A minibinder for a Flavobacterium carboxypeptidase regulatory-like domain-containing protein

Target sequence, possibly a single domain of the protein: MFSFLFLSAEKTYSQTKTLLGIVSDSLNTPLENANVLAKSLTEKPAIKFAIADNKGRFKIELQKGVPYEISVSYIGYKEQIFKLDGISCPENLNFKL

Starting binder, 63 residues: SRMESLMKFILKAGQKLGMPITDDFIKEAAEQTGLDAEEMVKYYKKNKKKFDKILDEYKKALQ

Here is the predicted structure of the unmutated complex.
Amino acid sequence: MFSFLFLSAEKTYSQTKTLLGIVSDSLNTPLENANVLAKSLTEKPAIKFAIADNKGRFKIELQKGVPYEISVSYIGYKEQIFKLDGISCPENLNFKL
Amino acid sequence: SRMESLMKFILKAGQKLGMPITDDFIKEAAEQTGLDAEEMVKYYKKNKKKFDKILDEYKKALQ
């Protein structure tokens, strides 16, 4: 029946992987509320958002197998950018602004 | 407030990247940051004139 096959296909399409990280300054002071943006490098870009907590930690869920451009910004600091190729996705990515 | 701060962040990010600011865009951002998606969209629409002005100011700062 259609529903039977349809459910199986939908579960396959929704796979994600969690990227964890820390945003800090050059003295390793956590930058609370630093903005983390992930833009998929596809023809129809998808955007994911995260905000660093009081220990500078962020968590962002990315679609598996998709390349992303990760940008981190904080007021008064130059934006930092890191590209993920979608083949080798690190579990942790730390930024020092 | 956190809601206003997050709204400014997602709007600035969308504009900087040339993404259309739709209800779905706002809902997705809210869900990803742990905020109520429907409440965020309602907040945006209730304050749309304010946010349109803020986005215009961001656009001028990028030029």

The site lies mostly on the target's β-strands. It combines the hydrophobic Leu37, Ile47, Phe49 and Ile51 with the polar Asn33, Asn35, Ser71 and Ser73, while loops supply Pro45 and Glu79. Every structure here, like every gain, loss or tie, is a computational estimate and not a measurement.

Each candidate is made by mutating the current lead, the best binder so far. At first this is the starting design, which has no reliable placement on the target.

1. Swap in lysine in place of Met3 and methionine in place of Phe9, and predicted binding stays about the same. Both mutations lie in helix 1, and the binder still lacks a defined pose. The starting design remains the lead.

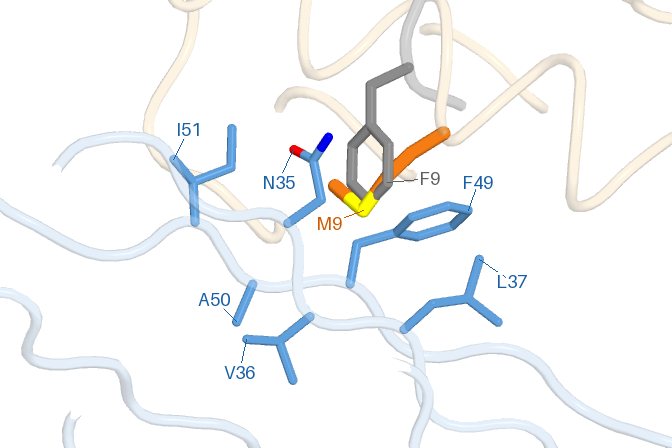
Methionine in place of Phe9, with the old side chain gray, the new one orange, and target residues including Leu37, Phe49 and Ile51 blue. Only one of the repeated predictions is pictured each time, with dashes for its possible hydrogen bonds; the text follows the consensus of the predictions, so the two can differ.

2. Once it has methionine in place of Leu6 and threonine in place of Gln32, the binder is predicted to hold the target more loosely. The mutations fall in helices 1 and 2, but no dependable contacts exist to explain the decline.

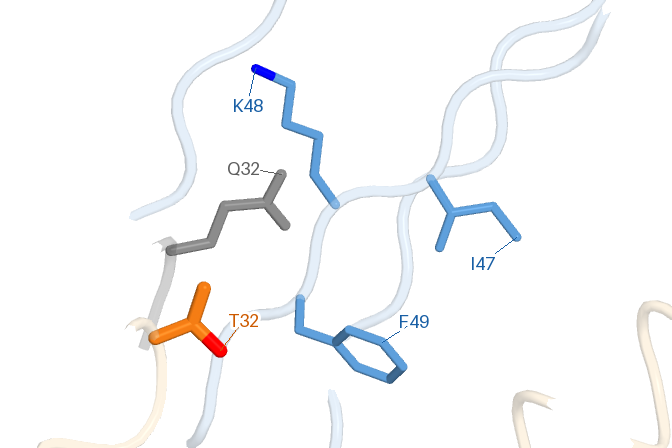
Threonine in place of Gln32, with target Ile47, Lys48 and Phe49.

3. For leucine in place of Ala13, valine in place of Phe25 and isoleucine in place of Glu28, the computed change in binding is a decrease. Helix 1 gains bulk while helix 2 loses a ring and a charge. With the pose unresolved, the cause is unknown.

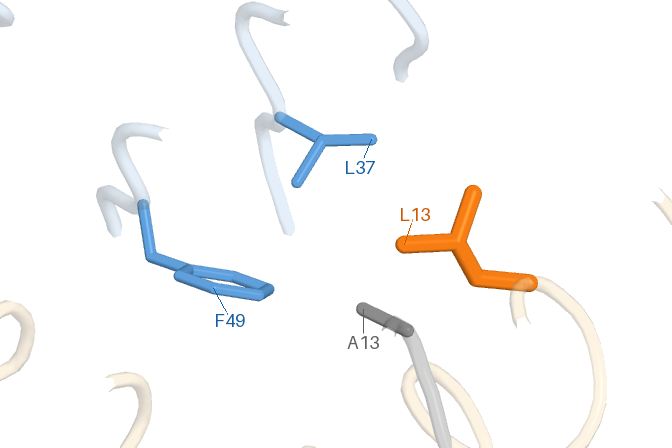
Leucine in place of Ala13, with target Leu37 and Phe49.

4. The candidate with methionine in place of Phe9, phenylalanine in place of Ile10, aspartate in place of Met19 and lysine in place of Gln32 is expected to bind less avidly than the current lead. The changes span the first two helices and their connecting loop, and again yield no interpretable interface.

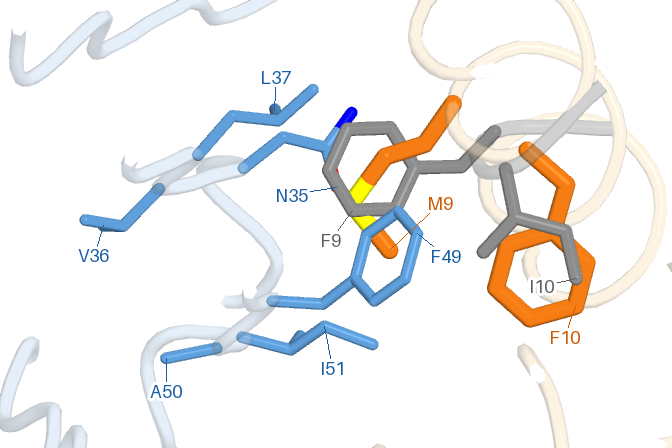
Methionine in place of Phe9 and phenylalanine in place of Ile10, with target Leu37, Phe49 and Ile51.

5. The binder bearing methionine in place of Phe9, lysine in place of Pro20 and isoleucine in place of Phe25 underperforms the current lead in prediction. Losing proline may loosen the loop, though no contacts are available to support that idea.

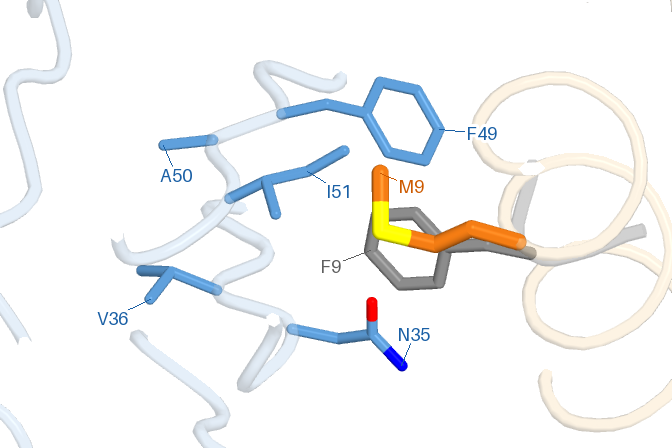
Methionine in place of Phe9, with target Asn35, Phe49 and Ile51.

6. Swap in isoleucine in place of Ser5, methionine in place of Phe9, lysine in place of Met19 and valine in place of Thr33, and the predicted binding ends up far stronger. A defined pose emerges. On helix 1, Ile5 rests against target Asn33, and Met9 lies across target Asn35, Leu37, Phe49 and Ile51. On helix 2, Val33 covers target Phe49, Ala50 and Ile51, while the loop's Lys19 makes no lasting contact. Burial of the hydrophobic strand surface plausibly drives the gain, but no single mutation can be credited, and Met9 appears in earlier candidates without benefit. This becomes the current lead.

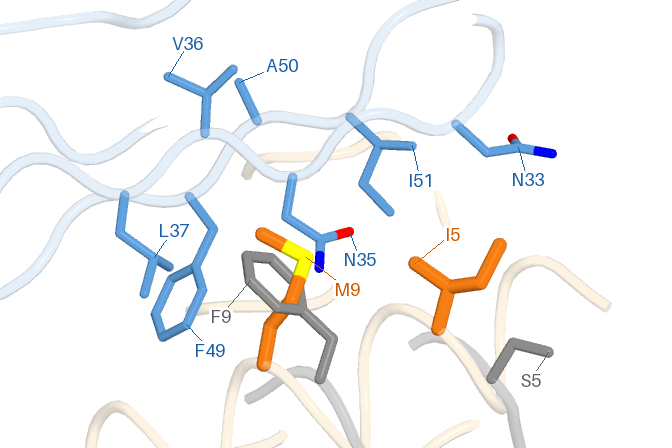
Methionine in place of Phe9 and isoleucine in place of Ser5, with target Asn33, Asn35, Leu37, Phe49 and Ile51.

7. Once it has arginine in place of Lys16 and glutamine in place of Met40, the binder is predicted to bind more tightly. In helix 1, Lys16 leans on target Ile47, whereas Arg16 hydrogen-bonds to target Ser71 and forms a salt bridge with target Glu79. Gln40 in helix 3, like the methionine, has no persistent partner on the target, so the new polar links are the likelier explanation. Elsewhere, binder Arg2 gains a hydrogen bond to target Asn33, and binder Leu6 eases off target Phe49. Both mutations are carried forward.

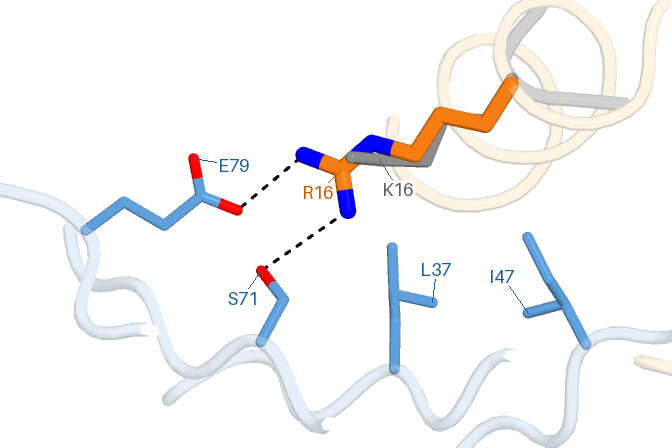
Arginine in place of Lys16, with target Ile47, Ser71 and Glu79.

8. For tyrosine in place of Arg2 and phenylalanine in place of Met9, the computed change in binding is a large decrease. In the lead, Arg2 hydrogen-bonds to target Asn33 and the backbone of target Ala52, and Met9 fits against the hydrophobic patch. The candidate has no reliable pose, perhaps because rigid rings substitute poorly for these flexible chains.

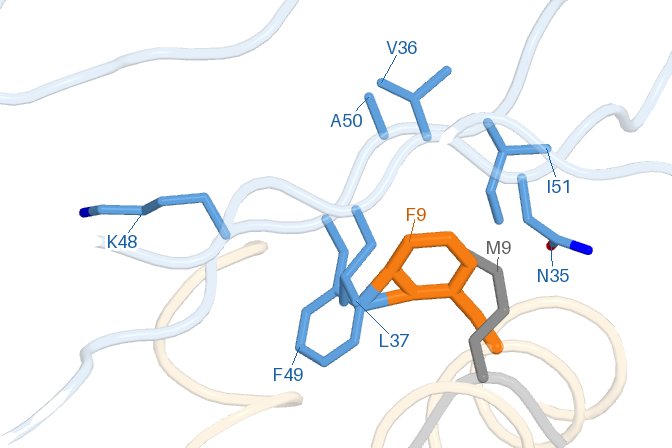
Phenylalanine in place of Met9, with target Asn35, Leu37, Phe49 and Ile51.

9. The candidate with tyrosine in place of Leu6 and tryptophan in place of both Lys12 and Ala13 is expected to bind far less avidly than the current lead. The small Ala13 sits against target Ile47 and Phe49. In a shifted pose, Trp13 instead meets target Asn35, Phe49 and Ile51, Trp12 hydrogen-bonds to target Ser73, and Tyr6 touches target Ile51. Binder Arg2 loses its hydrogen bonds, and Met9 leaves target Leu37. The added bulk probably displaces helix 1, at a cost the new contacts do not repay.

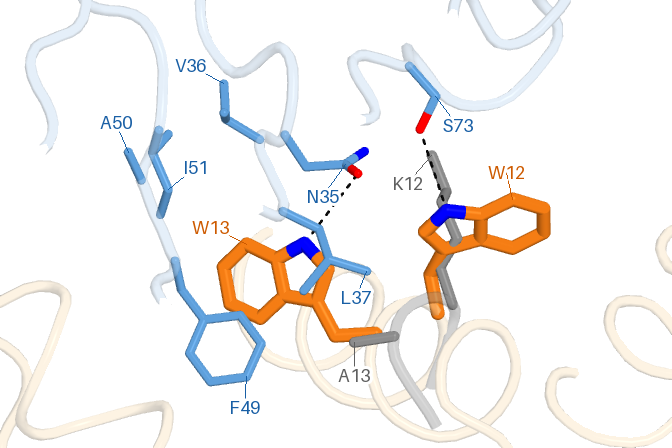
Tryptophan in place of Ala13 and Lys12, with the old binder overlaid on the new pose beside target Asn35, Phe49, Ile51 and Ser73.

10. The binder bearing histidine in place of Arg2, leucine in place of Met9 and glutamine in place of Val33 falls far short of the current lead in prediction. Its placement becomes uncertain. A polar amide may be unwelcome where valine covers target Phe49, Ala50 and Ile51, although the shorter histidine or branched leucine could also be responsible.

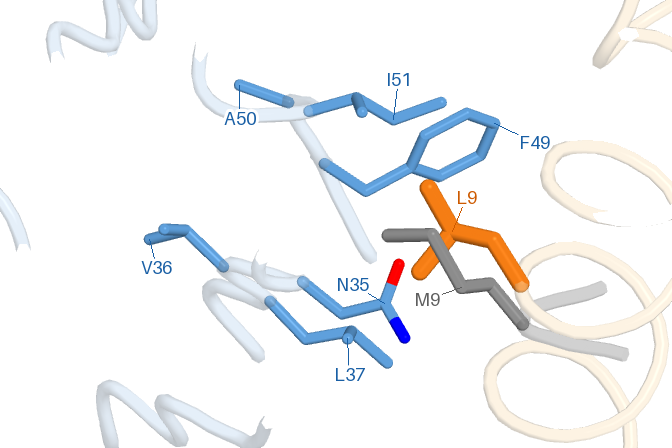
Leucine in place of Met9, with target Asn35, Leu37, Phe49 and Ile51.

11. Swap in isoleucine in place of both Leu6 and Leu17, with phenylalanine in place of Gln32, and the predicted binding ends up much weaker. In the lead, Leu17 lies along target Pro45, Ala46 and Ile47, and Gln32 hydrogen-bonds to the backbone of target Phe49. A phenylalanine side chain cannot make that bond, which may partly explain why no clear pose remains.

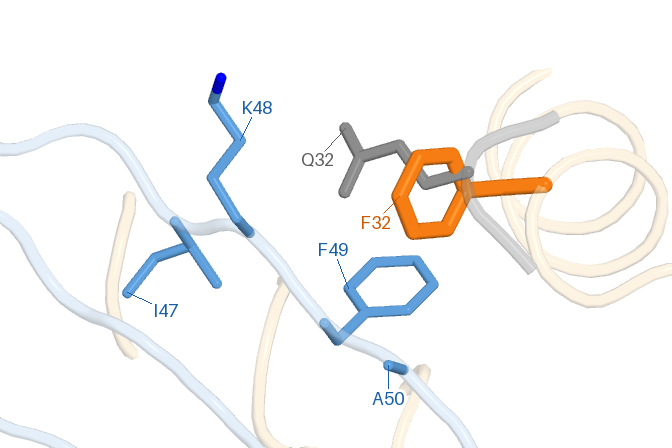
Phenylalanine in place of Gln32, with target Ile47, Lys48 and Phe49.

12. Once it has tyrosine in place of Arg2, isoleucine in place of Leu6 and glutamate in place of Lys12, the binder is predicted to bind far more loosely. It no longer settles on the site. The lead's Leu6 and Lys12 only graze the target, so losing the Arg2 hydrogen bonds is a plausible cause, though not an isolated one.

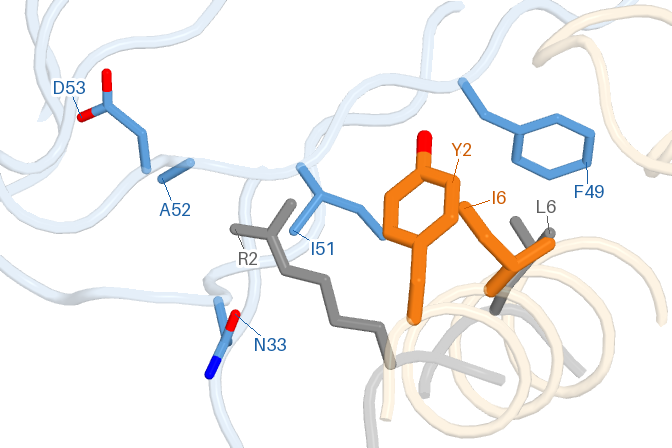
Tyrosine in place of Arg2 and isoleucine in place of Leu6, with target Asn33, Ile51 and Ala52.

13. For alanine in place of Leu6, glutamate in place of Met9, lysine in place of Arg16 and glycine in place of Ala29, the computed change in binding is a steep decrease. No trustworthy pose survives. A charge at position 9 would probably be costly to bury, and glycine removes the methyl group resting on target Phe49 and may destabilize helix 2.

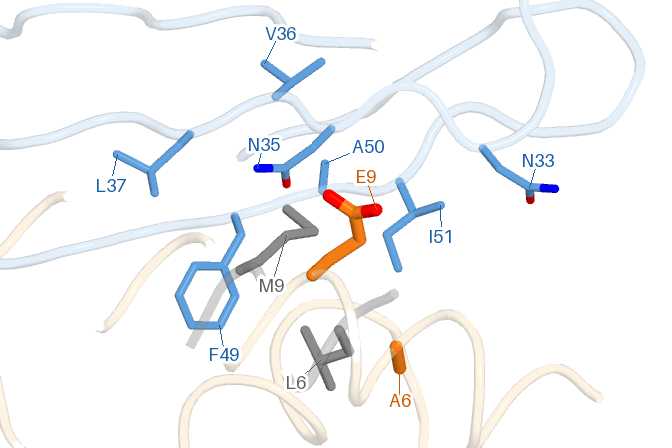
Glutamate in place of Met9 and alanine in place of Leu6, with target Leu37, Phe49 and Ile51.

14. The candidate with phenylalanine in place of Leu35, glutamate in place of Asp56 and asparagine in place of Leu62 is expected to bind more avidly than the current lead. From a binder loop, Phe35 reaches target Ile51, where leucine has no stable contact. Neither helix 3 position engages the target before or after. The ring may extend the hydrophobic cover, even though binder Val33 lets go of target Ile51 and binder Arg2 loses its bond to target Ala52. All three mutations enter the lead.

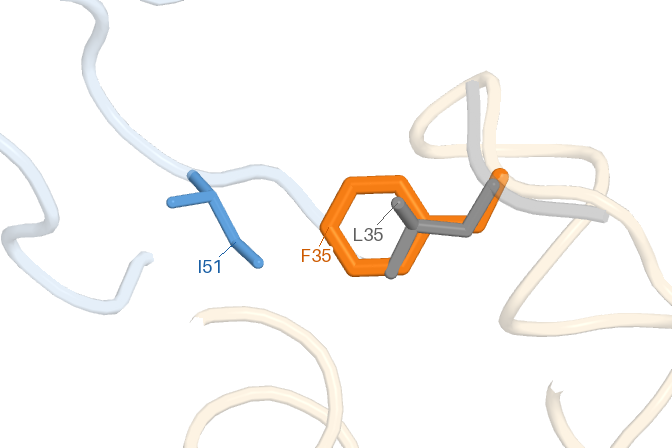
Phenylalanine in place of Leu35, with target Ile51.

15. The binder bearing leucine in place of Ile5 and glycine in place of Lys12 greatly underperforms the current lead in prediction. In the lead, Ile5 meets target Asn33 and Lys12 now rests on target Leu37, but the candidate cannot be placed reliably. Glycine may both remove packing and weaken helix 1.

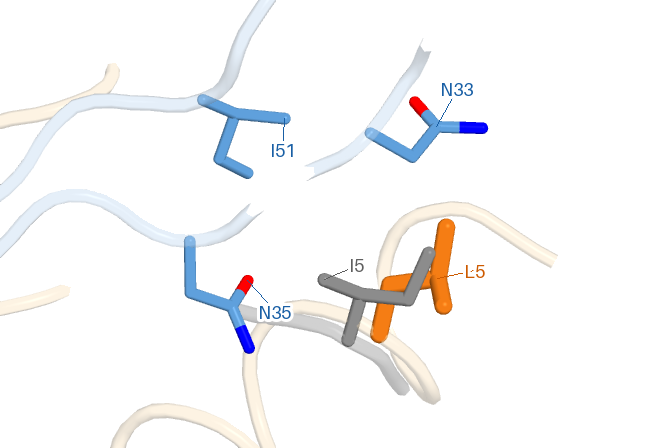
Leucine in place of Ile5, with target Asn33, Asn35 and Ile51.

16. Swap in valine in place of Ile5, isoleucine in place of Leu6 and threonine in place of Val33, and the predicted binding ends up far weaker. The shorter Val5 only brushes target Asn33. Ile6 keeps the contact with target Ile51, and Thr33 keeps target Phe49 and Ala50 but brings them a hydroxyl. Despite new contacts elsewhere, binder Ile10 and Phe35 leave target Phe49 and Ile51, respectively, suggesting that even conservative changes can disturb the fit.

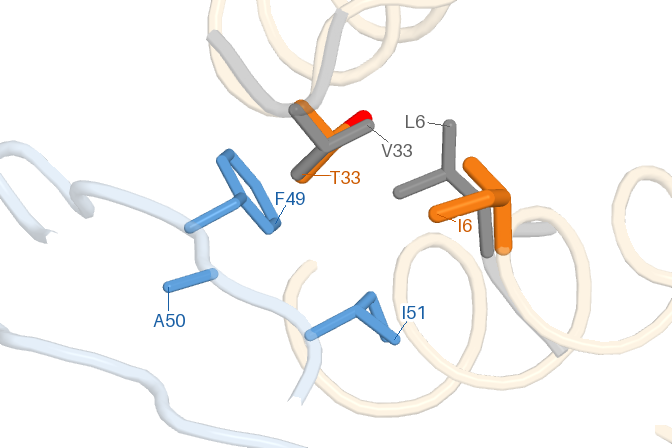
Threonine in place of Val33 and isoleucine in place of Leu6, with target Phe49, Ala50 and Ile51.

17. Once it has lysine in place of Arg2, phenylalanine in place of Ile5 and tyrosine in place of Val33, the binder is predicted to bind much more loosely. Its pose is ill defined. The first two mutations alter the partners of target Asn33, and tyrosine may be too large for valine's space against target Phe49 and Ala50.

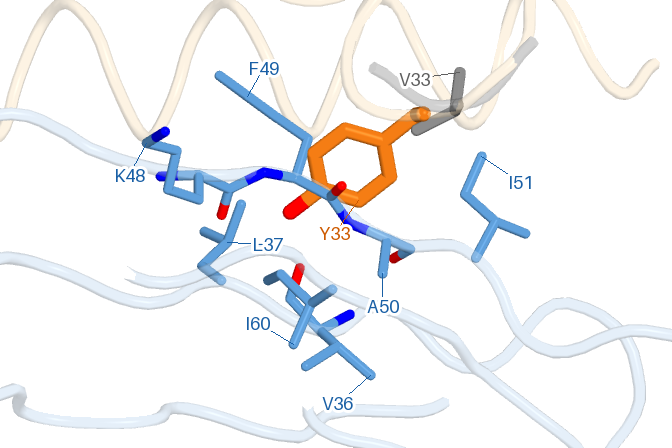
Tyrosine in place of Val33, overlaid on the earlier design's pose beside target Phe49, Ala50 and Ile51.

18. For lysine in place of both Arg2 and Arg16, alanine in place of Ile5 and phenylalanine in place of Met9, the computed change in binding is a large decrease. Phe9 still covers the hydrophobic patch, and Lys16 keeps the links to target Ser71 and Glu79. However, Lys2 and Ala5 lose hold of target Asn33, and binder Leu6, Ile10 and Lys12 lose their packing. Weaker anchoring of the early turns of helix 1 may outweigh contacts gained farther along the binder.

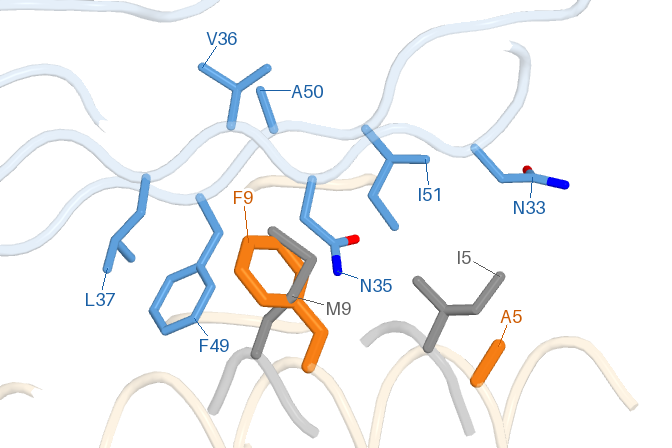
Phenylalanine in place of Met9 and alanine in place of Ile5, with target Asn33, Leu37, Phe49 and Ile51.

The best design is candidate 14, with a confidently modelled interface and far better predicted binding than the start: SRMEILMKMILKAGQRLGKPITDDFIKEAAEQVGFDAEEQVKYYKKNKKKFDKILEEYKKANQ

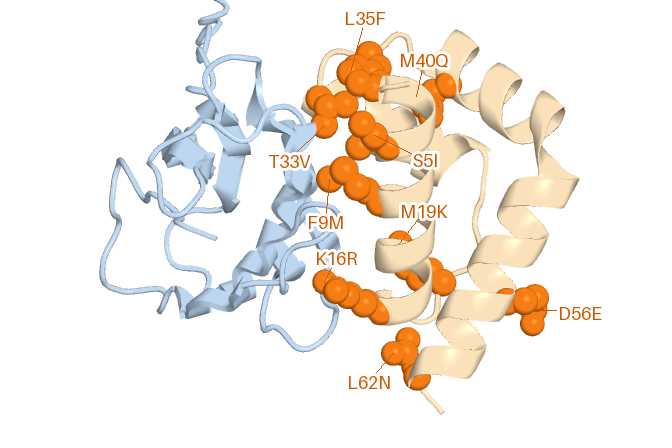
The final complex, with the target pale blue, the binder pale orange, and side chains that differ from the start as orange spheres.

The predictions favor close hydrophobic cover of target Leu37, Ile47, Phe49 and Ile51. The binder supplies it through a flexible Met9, a small Ala13 and the aliphatic Leu6, Ile10 and Leu17 on helix 1, together with Phe25, compact Ala29 and Val33 on helix 2, and the loop's aromatic Phe35. Around this patch, they favor binder Arg2 and Ile5 at target Asn33, binder Gln32 bonded to the backbone of target Phe49, and a long cation at binder position 16 facing target Ser71 and Glu79.

They disfavor bulky rings at binder positions 12 and 13, a charge at 9, polar or large residues at 33, glycine in the contacting helices, and replacement of Arg2 or Ile5. Because every candidate combines mutations, each preference remains an inference.